Shaping an antibody to fit a DUF2442 domain

The surface this antibody covers runs across strands, short helices and loops of a bacterial DUF2442 domain-containing protein. It is rich in acidic side chains, with aromatic rings set among them. The binder is an Fv, a pair of heavy-chain and light-chain variable domains.

Target sequence: MIEEVGATNLHFVGNTLCIFLSDGREISVAIDQVEWLDWLAKATPEQRAKWSLEPGGFAIYWEDLDDGIEVRHLLGMQPIA

Starting antibody: VH: QVQLVQSGAEVKKPGSSVKVSCKASGGDITHKIISWVRQAPGQGLEWMGWILPSKGLTNYAQKFQGRVIITADESSNTAYMELNSLKSEDTAVYYCAKYRRSFFGLDYDDYVLILSIWGQGTMVTVSS VL: DIVLTQTPLSLPVSLGDQASISCRSSQSLVNSYGDSVLHWYLQKPGQSPKLLIYKASIRKSGVPDRFSGSGSGTDFTLKISRVEAEDLGVYFCSQGINAPSVTFGAGTKLELK

This is the structural model for those sequences.
């Protein structure tokens, strides 16, 4: 089976979310400049830190916020701003 | 933790209107889809409509089109559902619920609609 | 309009039994990304519905592994390997594929014999 690319880790640099992928790539997102990530941009550092990976890293879930990001939506299925 | 707390039970006469509130805490509803679902006594779940406050976008089930108005007040972090011209068959528990998934730049028709957080419910009784 | 048909509508069990609940859709629930957009909720007596399983087979965090979902396209199954008292209630399937609307199955009441 060909394994799907998933998230393996992340961190924040200010309002930039950096996501590490299982194929070695890294995605950086300026969450304060993306309207639909406003829920994460407004979150406290404590809320941002409480994340987990869904099985296979297909998505990142923030427990206190009850919201998340699916990796495939970052990878070229995004409508370009 | 995100929570949805609804207004209290109401008893209404036929022909009147009801407006149920749904206040969110632990998270901002501006960019979230909030849905309204009702359940008549002993019956299943019936979707009524939803709102996306940031875009002023609403969508209503055909059955309720013309009788339901869903609004949101971003400053109070509260969504509202108003149902007009009440009939006895509108007696039900009314729930608000938040979709888990936010928009990630995708067209609306690509959404996976998952009702992850539900309010406690508001009983509305319509009787003469 | 997408119709979800749940069977059975009532499922009497003894504690420790396996349970199997079916949800059949009048149309395919596979979206353009290949997801089966079918979700399962449990409503315990006197409570709001709660999400159990989403996208046919993914358990929400905190849901015990005795719950499993399977299926794709039009035919979906929720299984409980060993029913516990806390599992009693009404199970609903729902769909939300590529549309503004959500529909629910009629529900399956899991109850003691």
């Amino acid at each position: 089976m060909i394994e799907e690319v998933g998230a393996t880790n992340l961190h924040f640099v200010g309002n930039t979310l950096c996501i590490f992928l299982s194929d070695g790539r890294e995605i950086s997102v300026a969450i304060d400049q993306v309207e639909w990530l406003d829920w994460l941009a407004k979150a406290t550092p404590e809320q941002r830190a409480k994340w987990s990976l869904e099985p296979g890293g297909f998505a990142i879930y923030w427990e206190d916020l009850d919201d998340g990001i699916e990796v495939r939506h970052l990878l070229g299925m995004q409508p370009i701003a | 933790q995100v929570q949805l707390v609804q207004s209290g039970a109401e008893v209404k006469k036929p022909g009147s209107s009801v407006k149920v509130s749904c206040k969110a805490s632990g998270g901002d509803i501006t960019h979230k889809i909030i849905s309204w679902v009702r359940q008549a006594p002993g019956q299943g779940l019936e979707w009524m409509g939803w709102i996306l406050p940031s875009k002023g976008l609403t969508n209503y089930a055909q059955k309720f089109q013309g009788r339901v108005i869903i609004t949101a007040d971003e400053s109070s972090n509260t969504a509202y559902m108003e149902l007009n011209s009440l009939k006895s068959e509108d007696t039900a528990v009314y729930y608000c619920a938040k979709y888990r998934r936010s928009f990630f730049g995708l067209d609306y028709d690509d959404y996976v609609l998952i009702l992850s957080i539900w309010g406690q419910g508001t009983m509305v009784t319509v009787s003469s | 309009d997408i119709v979800l048909t749940q069977t059975p509508l009532s499922l009497p069990v003894s504690l420790g039994d396996q349970a199997s609940i079916s949800c059949r859709s009048s149309q395919s629930l596979v979206n353009s990304y290949g997801d089966s957009v079918l979700h399962w909720y449990l409503q315990k007596p006197g409570q709001s519905p709660k999400l159990l399983i989403y996208k046919a087979s993914i358990r929400k965090s905190g849901v015990p592994d005795r719950f499993s979902g399977s299926g794709s396209g039009t035919d979906f199954t929720l299984k409980i390997s060993r029913v516990e008292a806390e599992d009693l209630g009404v199970y609903f399937c729902s769909q939300g594929i590529n549309a503004p609307s959500v529909t629910f199955g009629a529900g399956t009441k899991l109850e003691l014999k």

Residues are numbered sequentially along each chain, not by an antibody scheme. Every structure and every shift in binding here comes from a computer model, and none is measured. Each design is compared with the parent sequence, meaning the best one so far.

1. Problem: Is there any predicted binding penalty from heavy-chain K32I? Solution: None, and no bonus either. Lysine at this CDR-H1 position forms a salt bridge with target D67, while isoleucine finds no lasting partner. The antibody shifts, and new salt bridges from heavy-chain K55 to target E35 and heavy-chain R101 to target D38 may offset the loss. The parent sequence stays.

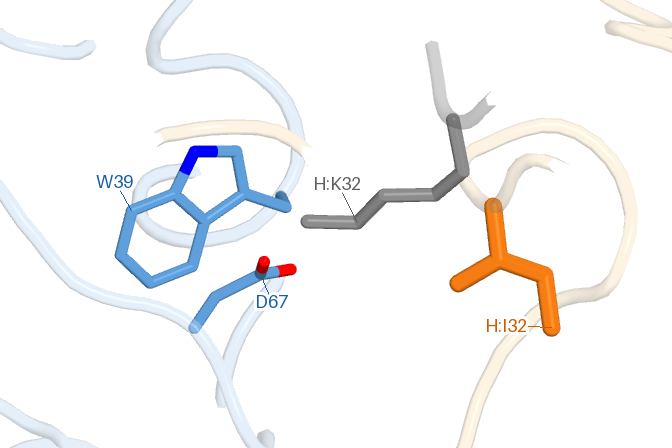
Heavy-chain K32I near target W39 and D67, with the old side chain in gray, the new one in orange and target residues in blue. Only one of the repeated predictions is pictured each time, with dashes for its possible hydrogen bonds; a bond that most other predictions lack is treated as absent in the text.

2. Problem: Does the heavy-chain K32Y variant lose affinity for the target? Solution: No, predicted affinity is preserved. Tyrosine also gives up the bridge to target D67, and the antibody again resettles with heavy-chain K55 paired to target E35. The original bridge seems dispensable, but the change offers no advantage and is dropped.

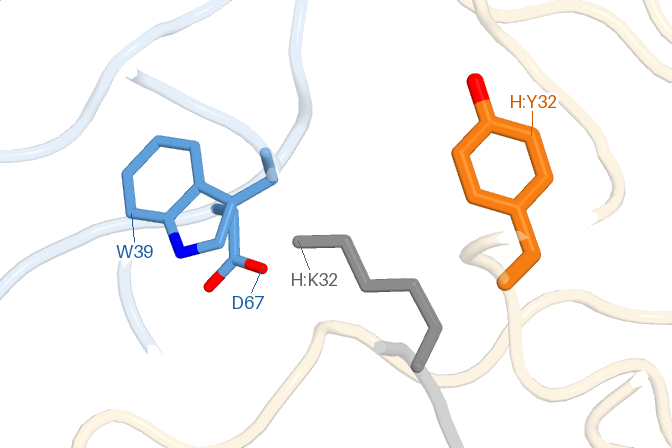
Heavy-chain K32Y with target W39 and D67.

3. Problem: Is binding gained or reduced with heavy-chain F104R? Solution: Neither; in the model it is about unchanged. This CDR-H3 phenylalanine rests against target W36 and H73. Arginine keeps only the H73 contact as the pose moves, and its charge finds no salt bridge. The parent sequence keeps F104.

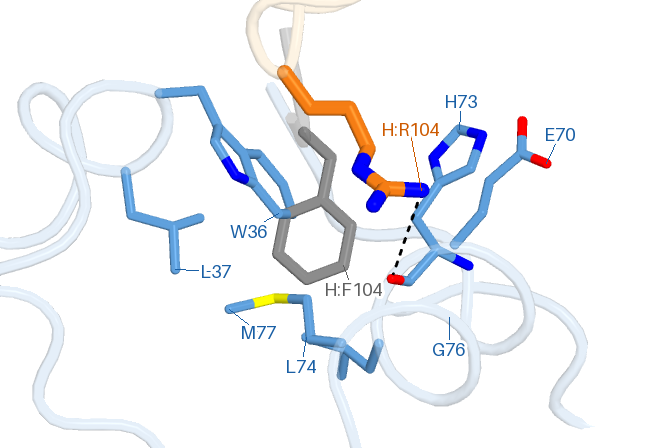
Heavy-chain F104R among target residues including W36, E70 and H73.

4. Problem: Do heavy-chain T30Y and I117R together carry a binding penalty? Solution: No penalty is predicted, and no bonus. Position 30 in CDR-H1 has no stable contact with either residue. In CDR-H3, R117 keeps isoleucine's packing against target D66, adding a salt bridge to it and a hydrogen bond to the target E63 backbone. The extra contacts bring the pair no net gain, and neither change is kept.

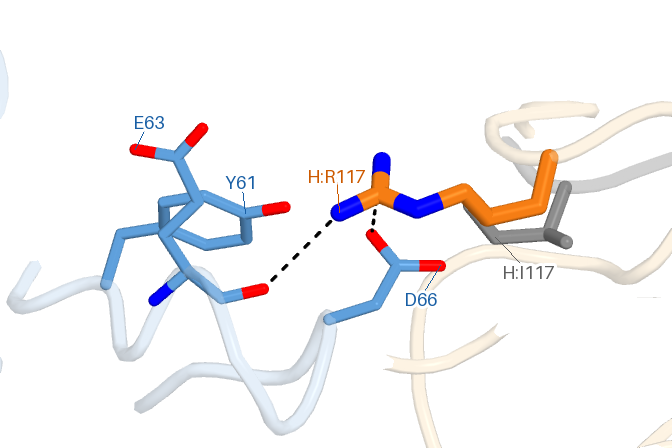
Heavy-chain I117R with target Y61, E63 and D66.

5. Problem: Does the heavy-chain Y99V variant lose affinity? Solution: No, computed affinity holds. Neither tyrosine nor valine at this CDR-H3 position engages the target consistently, which probably explains why the smaller side chain is tolerated. The parent sequence is unchanged.

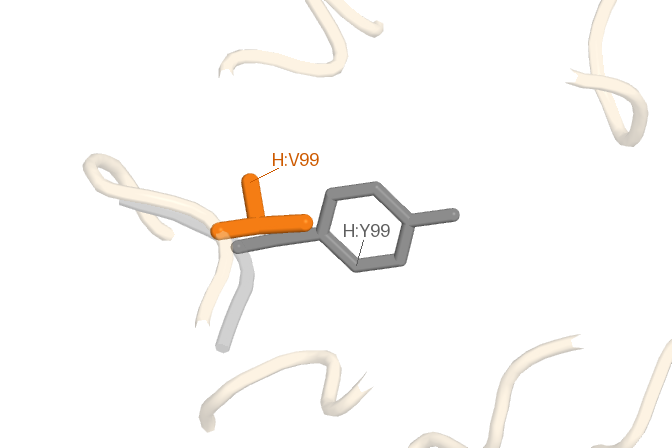
Heavy-chain Y99V, with no target residue near enough to draw.

6. Problem: Is binding gained or reduced with heavy-chain K32N plus F103Y? Solution: Neither, by prediction. N32 loses the bridge to target D67. In a shifted pose, CDR-H3 position 103 goes from no regular contact to hydrogen bonding with target E54 and lying against A59, Y61, G68 and E70. Heavy-chain R101 meanwhile loses its bridge to target E70, so gains and losses may cancel. Both changes are set aside.

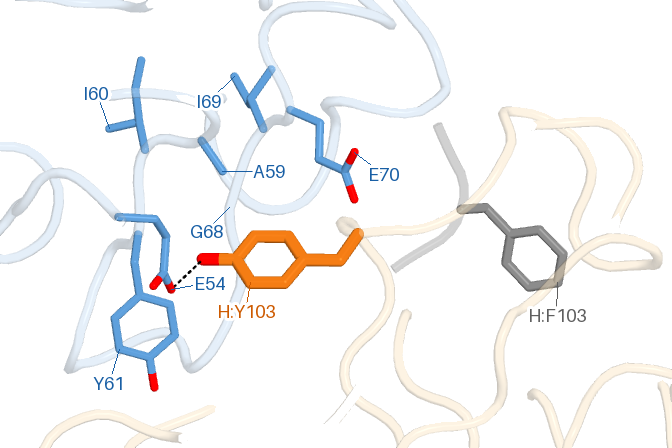
Heavy-chain F103Y near target E54, A59, Y61, G68 and E70, with the old binder overlaid on the new pose.

7. Problem: Any binding penalty from heavy-chain G26K with F103Y? Solution: None is expected, nor any benefit. Glycine 26 in CDR-H1 grazes target Q47, D64 and L65, and lysine grazes just the first two. The pose moves, and this time Y103 only brushes target H73, so its snug fit in the previous design is not a dependable feature of tyrosine here. The parent sequence stands.

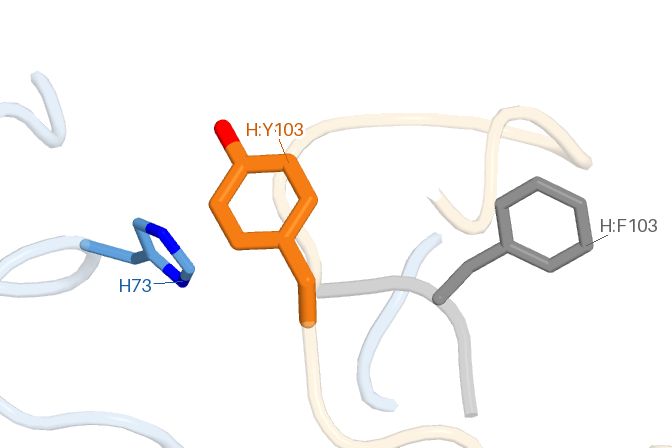
Heavy-chain F103Y beside target H73, with the old binder overlaid on the new pose.

8. Problem: Does the heavy-chain G26Q and K98N variant lose affinity? Solution: Yes, predicted affinity is lost. The model cannot place this antibody with confidence, so its contacts are unknown. In the parent sequence, CDR-H3 K98 holds target D66 through packing, a salt bridge and a backbone hydrogen bond. Shorter, uncharged asparagine could plausibly weaken that hold, but G26Q may share the blame. The pair is discarded.

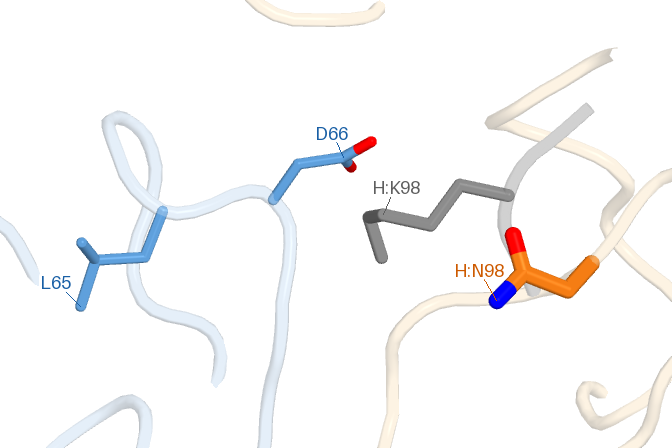
Heavy-chain K98N with target L65 and D66.

9. Problem: Is binding gained or reduced with heavy-chain R101F? Solution: Gained, in the model. This CDR-H3 arginine forms a salt bridge with target E70 and a hydrogen bond with H73. Phenylalanine instead lies against target A59, G68 and E70 on the strands. Alanine and glycine are so small that they likely leave a shallow floor for a flat ring to cover. This design becomes the parent sequence.

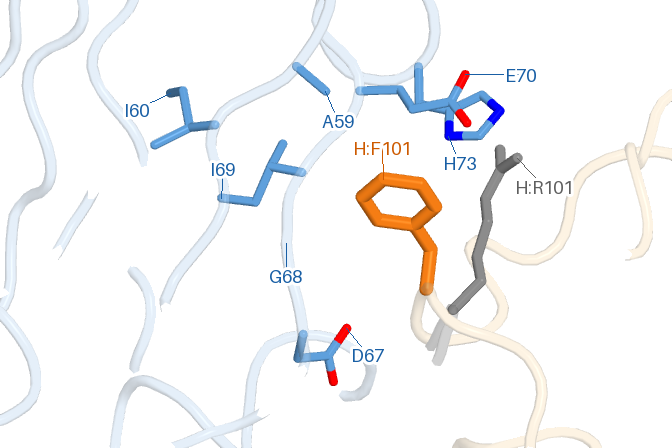
Heavy-chain R101F near target A59, G68, E70 and H73.

10. Problem: Is there a binding penalty from heavy-chain S102R? Solution: Yes, a predicted penalty. The CDR-H3 serine hydrogen bonds to target W39 and D67, and its backbone also bonds to D67. Arginine trades all this for a bond to the target W36 backbone, and heavy-chain F101 slips off target E70. The site appears to suit a short polar side chain, and serine stays.

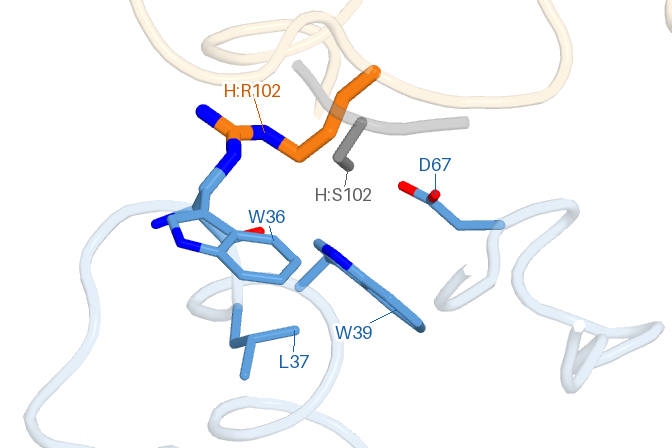
Heavy-chain S102R with target W36, W39 and D67.

11. Problem: Does the heavy-chain F101L variant lose affinity? Solution: Yes, computed affinity falls. Leucine still meets target G68 and E70 but no longer reaches A59. Being hydrophobic is apparently not enough, since a short, branched side chain covers less of this patch than the ring does. Phenylalanine is retained.

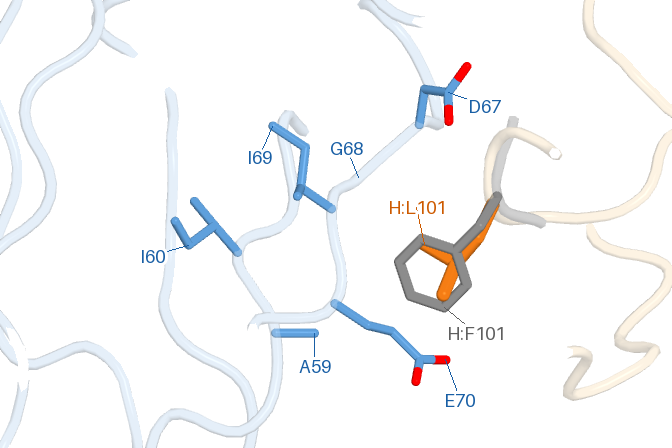
Heavy-chain F101L with target A59, G68 and E70.

12. Problem: Is binding gained or reduced with heavy-chain G26R? Solution: Reduced, by prediction. Glycine lightly touches target D64, while arginine skims E63 through D66 without forming a salt bridge. Heavy-chain K98 and S116 both lose hydrogen bonds to target D66. Disturbing that network may be the cost, though bulk alone is an incomplete explanation, since lysine is tolerated here alongside F103Y. Glycine stays.

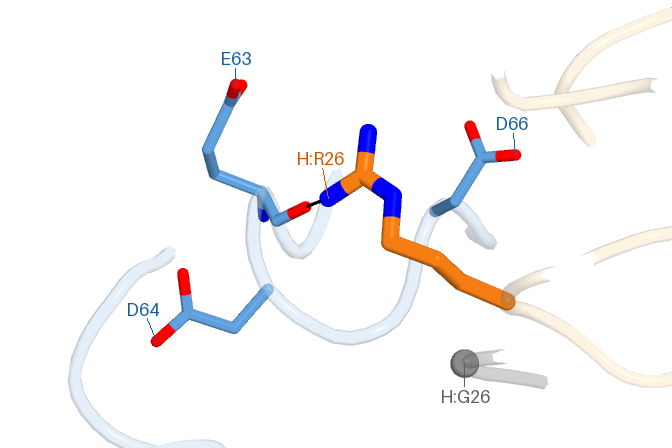
Heavy-chain G26R with target E63, D64 and D66.

13. Problem: Any binding penalty from heavy-chain H31Y with Y99H? Solution: None; the model finds a bonus. In CDR-H1, Y31 packs against target E35 and W36 as histidine does, but hydrogen bonds to the E35 side chain instead of its backbone. Position 99 still makes no lasting contact. Heavy-chain R100 gains a bridge to target E63 and a backbone hydrogen bond with Y61, while the bridges from heavy-chain D28 to target K42 and heavy-chain K98 to target D66 disappear. Neither change can be credited alone, and both enter the parent sequence.

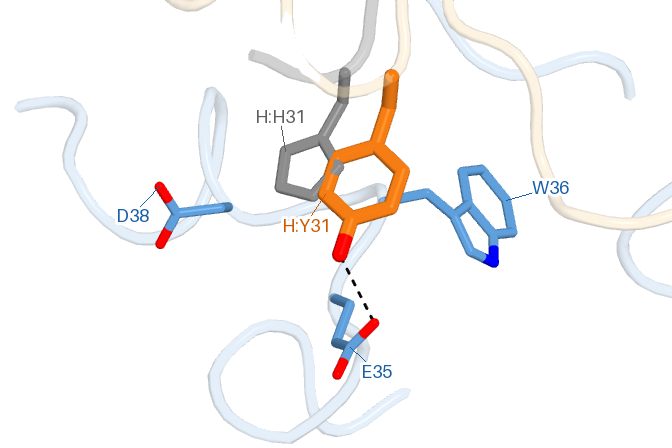
Heavy-chain H31Y with target E35, W36 and D38.

14. Problem: Does the heavy-chain L113I variant lose affinity? Solution: No, it gains predicted affinity. This CDR-H3 position has no persistent target contact before or after, so its own contacts cannot explain the result. Elsewhere, heavy-chain D28 recovers its bridge to target K42, and heavy-chain Y31 and K98 settle against target D38 and D66, respectively. Isoleucine, which branches closer to the backbone, may subtly reshape the loop. The change carries forward.

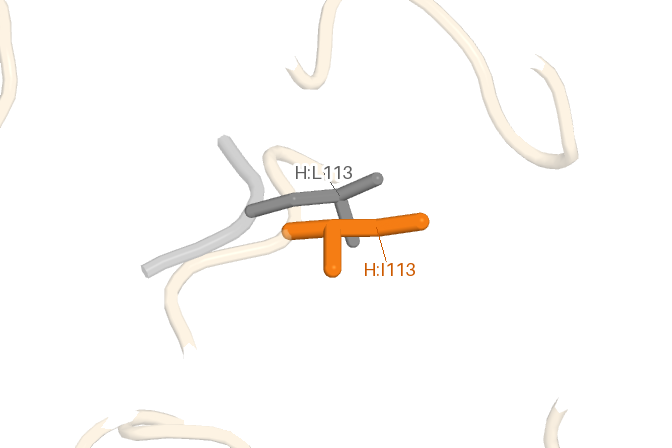
Heavy-chain L113I, with no target residue near enough to draw.

15. Problem: Is binding gained or reduced with heavy-chain F101M? Solution: Sharply reduced, in the model. The ring now spans target A59, Y61, G68 and E70, whereas methionine keeps only Y61 and G68. Like leucine, it misses A59, which supports the idea that this patch needs a broad, flat side chain. F101 remains.

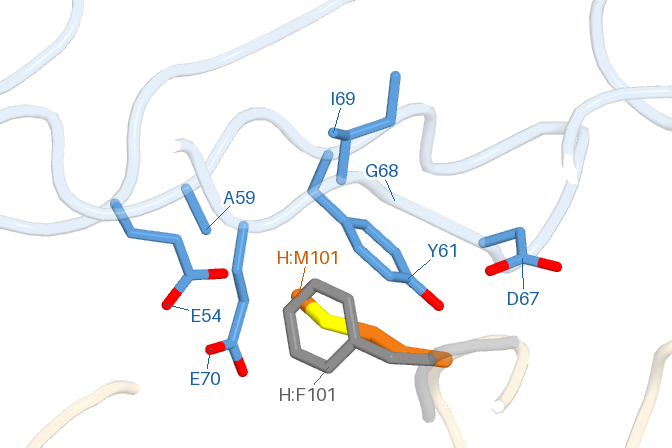
Heavy-chain F101M with target A59, Y61, G68 and E70.

16. Problem: Is there a binding penalty from heavy-chain R100N? Solution: Yes, a large predicted one. This CDR-H3 arginine bridges both target E54 and E63 while lying against Y61. Asparagine keeps the Y61 packing and adds a backbone hydrogen bond with target D67, but loses both bridges and the backbone bond to Y61. Length and positive charge probably both matter here, and arginine stays.

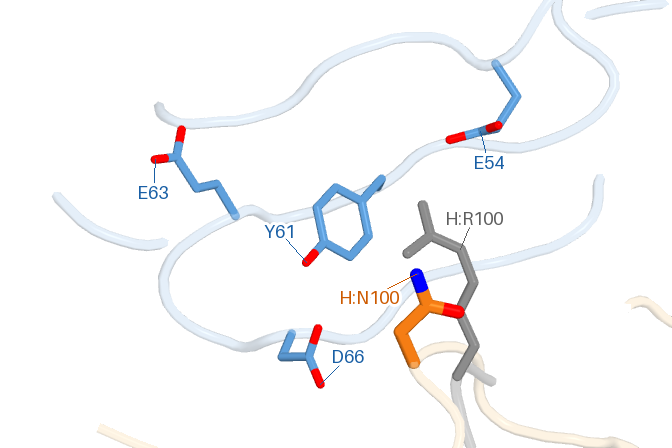
Heavy-chain R100N with target E54, Y61, E63 and D66.

17. Problem: Does the heavy-chain S102Y variant lose affinity? Solution: Yes, predicted affinity drops steeply. Tyrosine leans on target W36 and keeps the backbone bond to D67, but serine's side-chain bond to D67 is gone. Heavy-chain R100 also loses its bridge to target E63 and its backbone bond with Y61. As with arginine here, a large side chain seems to unsettle neighboring contacts. The change is not kept.

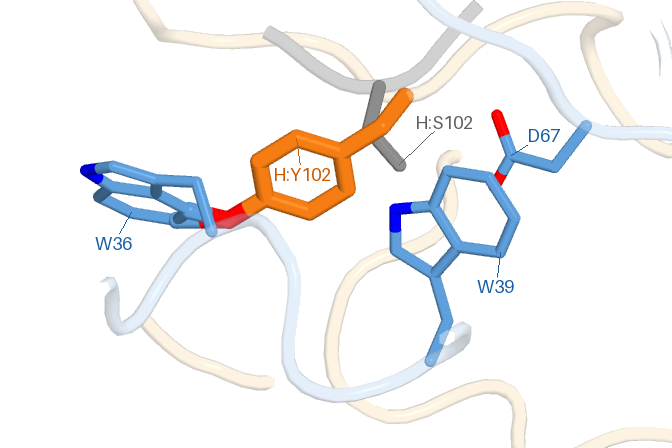
Heavy-chain S102Y with target W36, W39 and D67.

The best overall is design 14, which carries heavy-chain H31Y, Y99H, R101F and L113I. It is predicted to bind far better than the starting antibody, with moderate confidence in the modelled interface.

Final antibody: VH: QVQLVQSGAEVKKPGSSVKVSCKASGGDITYKIISWVRQAPGQGLEWMGWILPSKGLTNYAQKFQGRVIITADESSNTAYMELNSLKSEDTAVYYCAKHRFSFFGLDYDDYVIILSIWGQGTMVTVSS VL: DIVLTQTPLSLPVSLGDQASISCRSSQSLVNSYGDSVLHWYLQKPGQSPKLLIYKASIRKSGVPDRFSGSGSGTDFTLKISRVEAEDLGVYFCSQGINAPSVTFGAGTKLELK

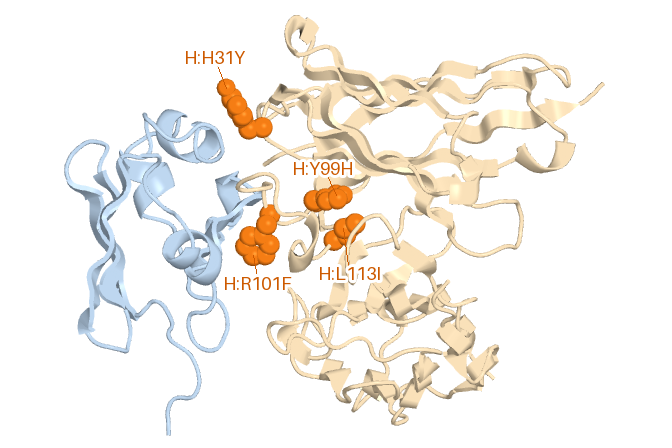
The final complex, with the target in pale blue, the antibody in pale orange and side chains that differ from the start as orange spheres.

For this target, the predictions favor three consecutive heavy-chain residues with distinct jobs. Position 100 needs a long, positive side chain to reach target E54 and E63. Position 101 needs a flat aromatic ring over target A59, Y61, G68 and E70. Position 102 needs a small hydrogen-bonding side chain for target D67.

Around that core, the modelled interface has heavy-chain Y31 against target E35 and D38, and heavy-chain K98 on target D66, though neither is tested alone. Heavy-chain I113 seems to help indirectly, while heavy-chain positions 32 and 104 tolerate the substitutions tried. Untested support comes from light-chain Y33 and D35 at target R72, light-chain Y54 at target E54, and light-chain I58 at target F58.

The predictions argue against shortening and neutralizing heavy-chain R100, replacing the ring at 101 with leucine or methionine, or putting bulk at 102. They also discourage adding positive charge simply because the surface is acidic: arginine brings no gain at heavy-chain 104, loses ground at 26 and 102, and is outdone by phenylalanine at 101.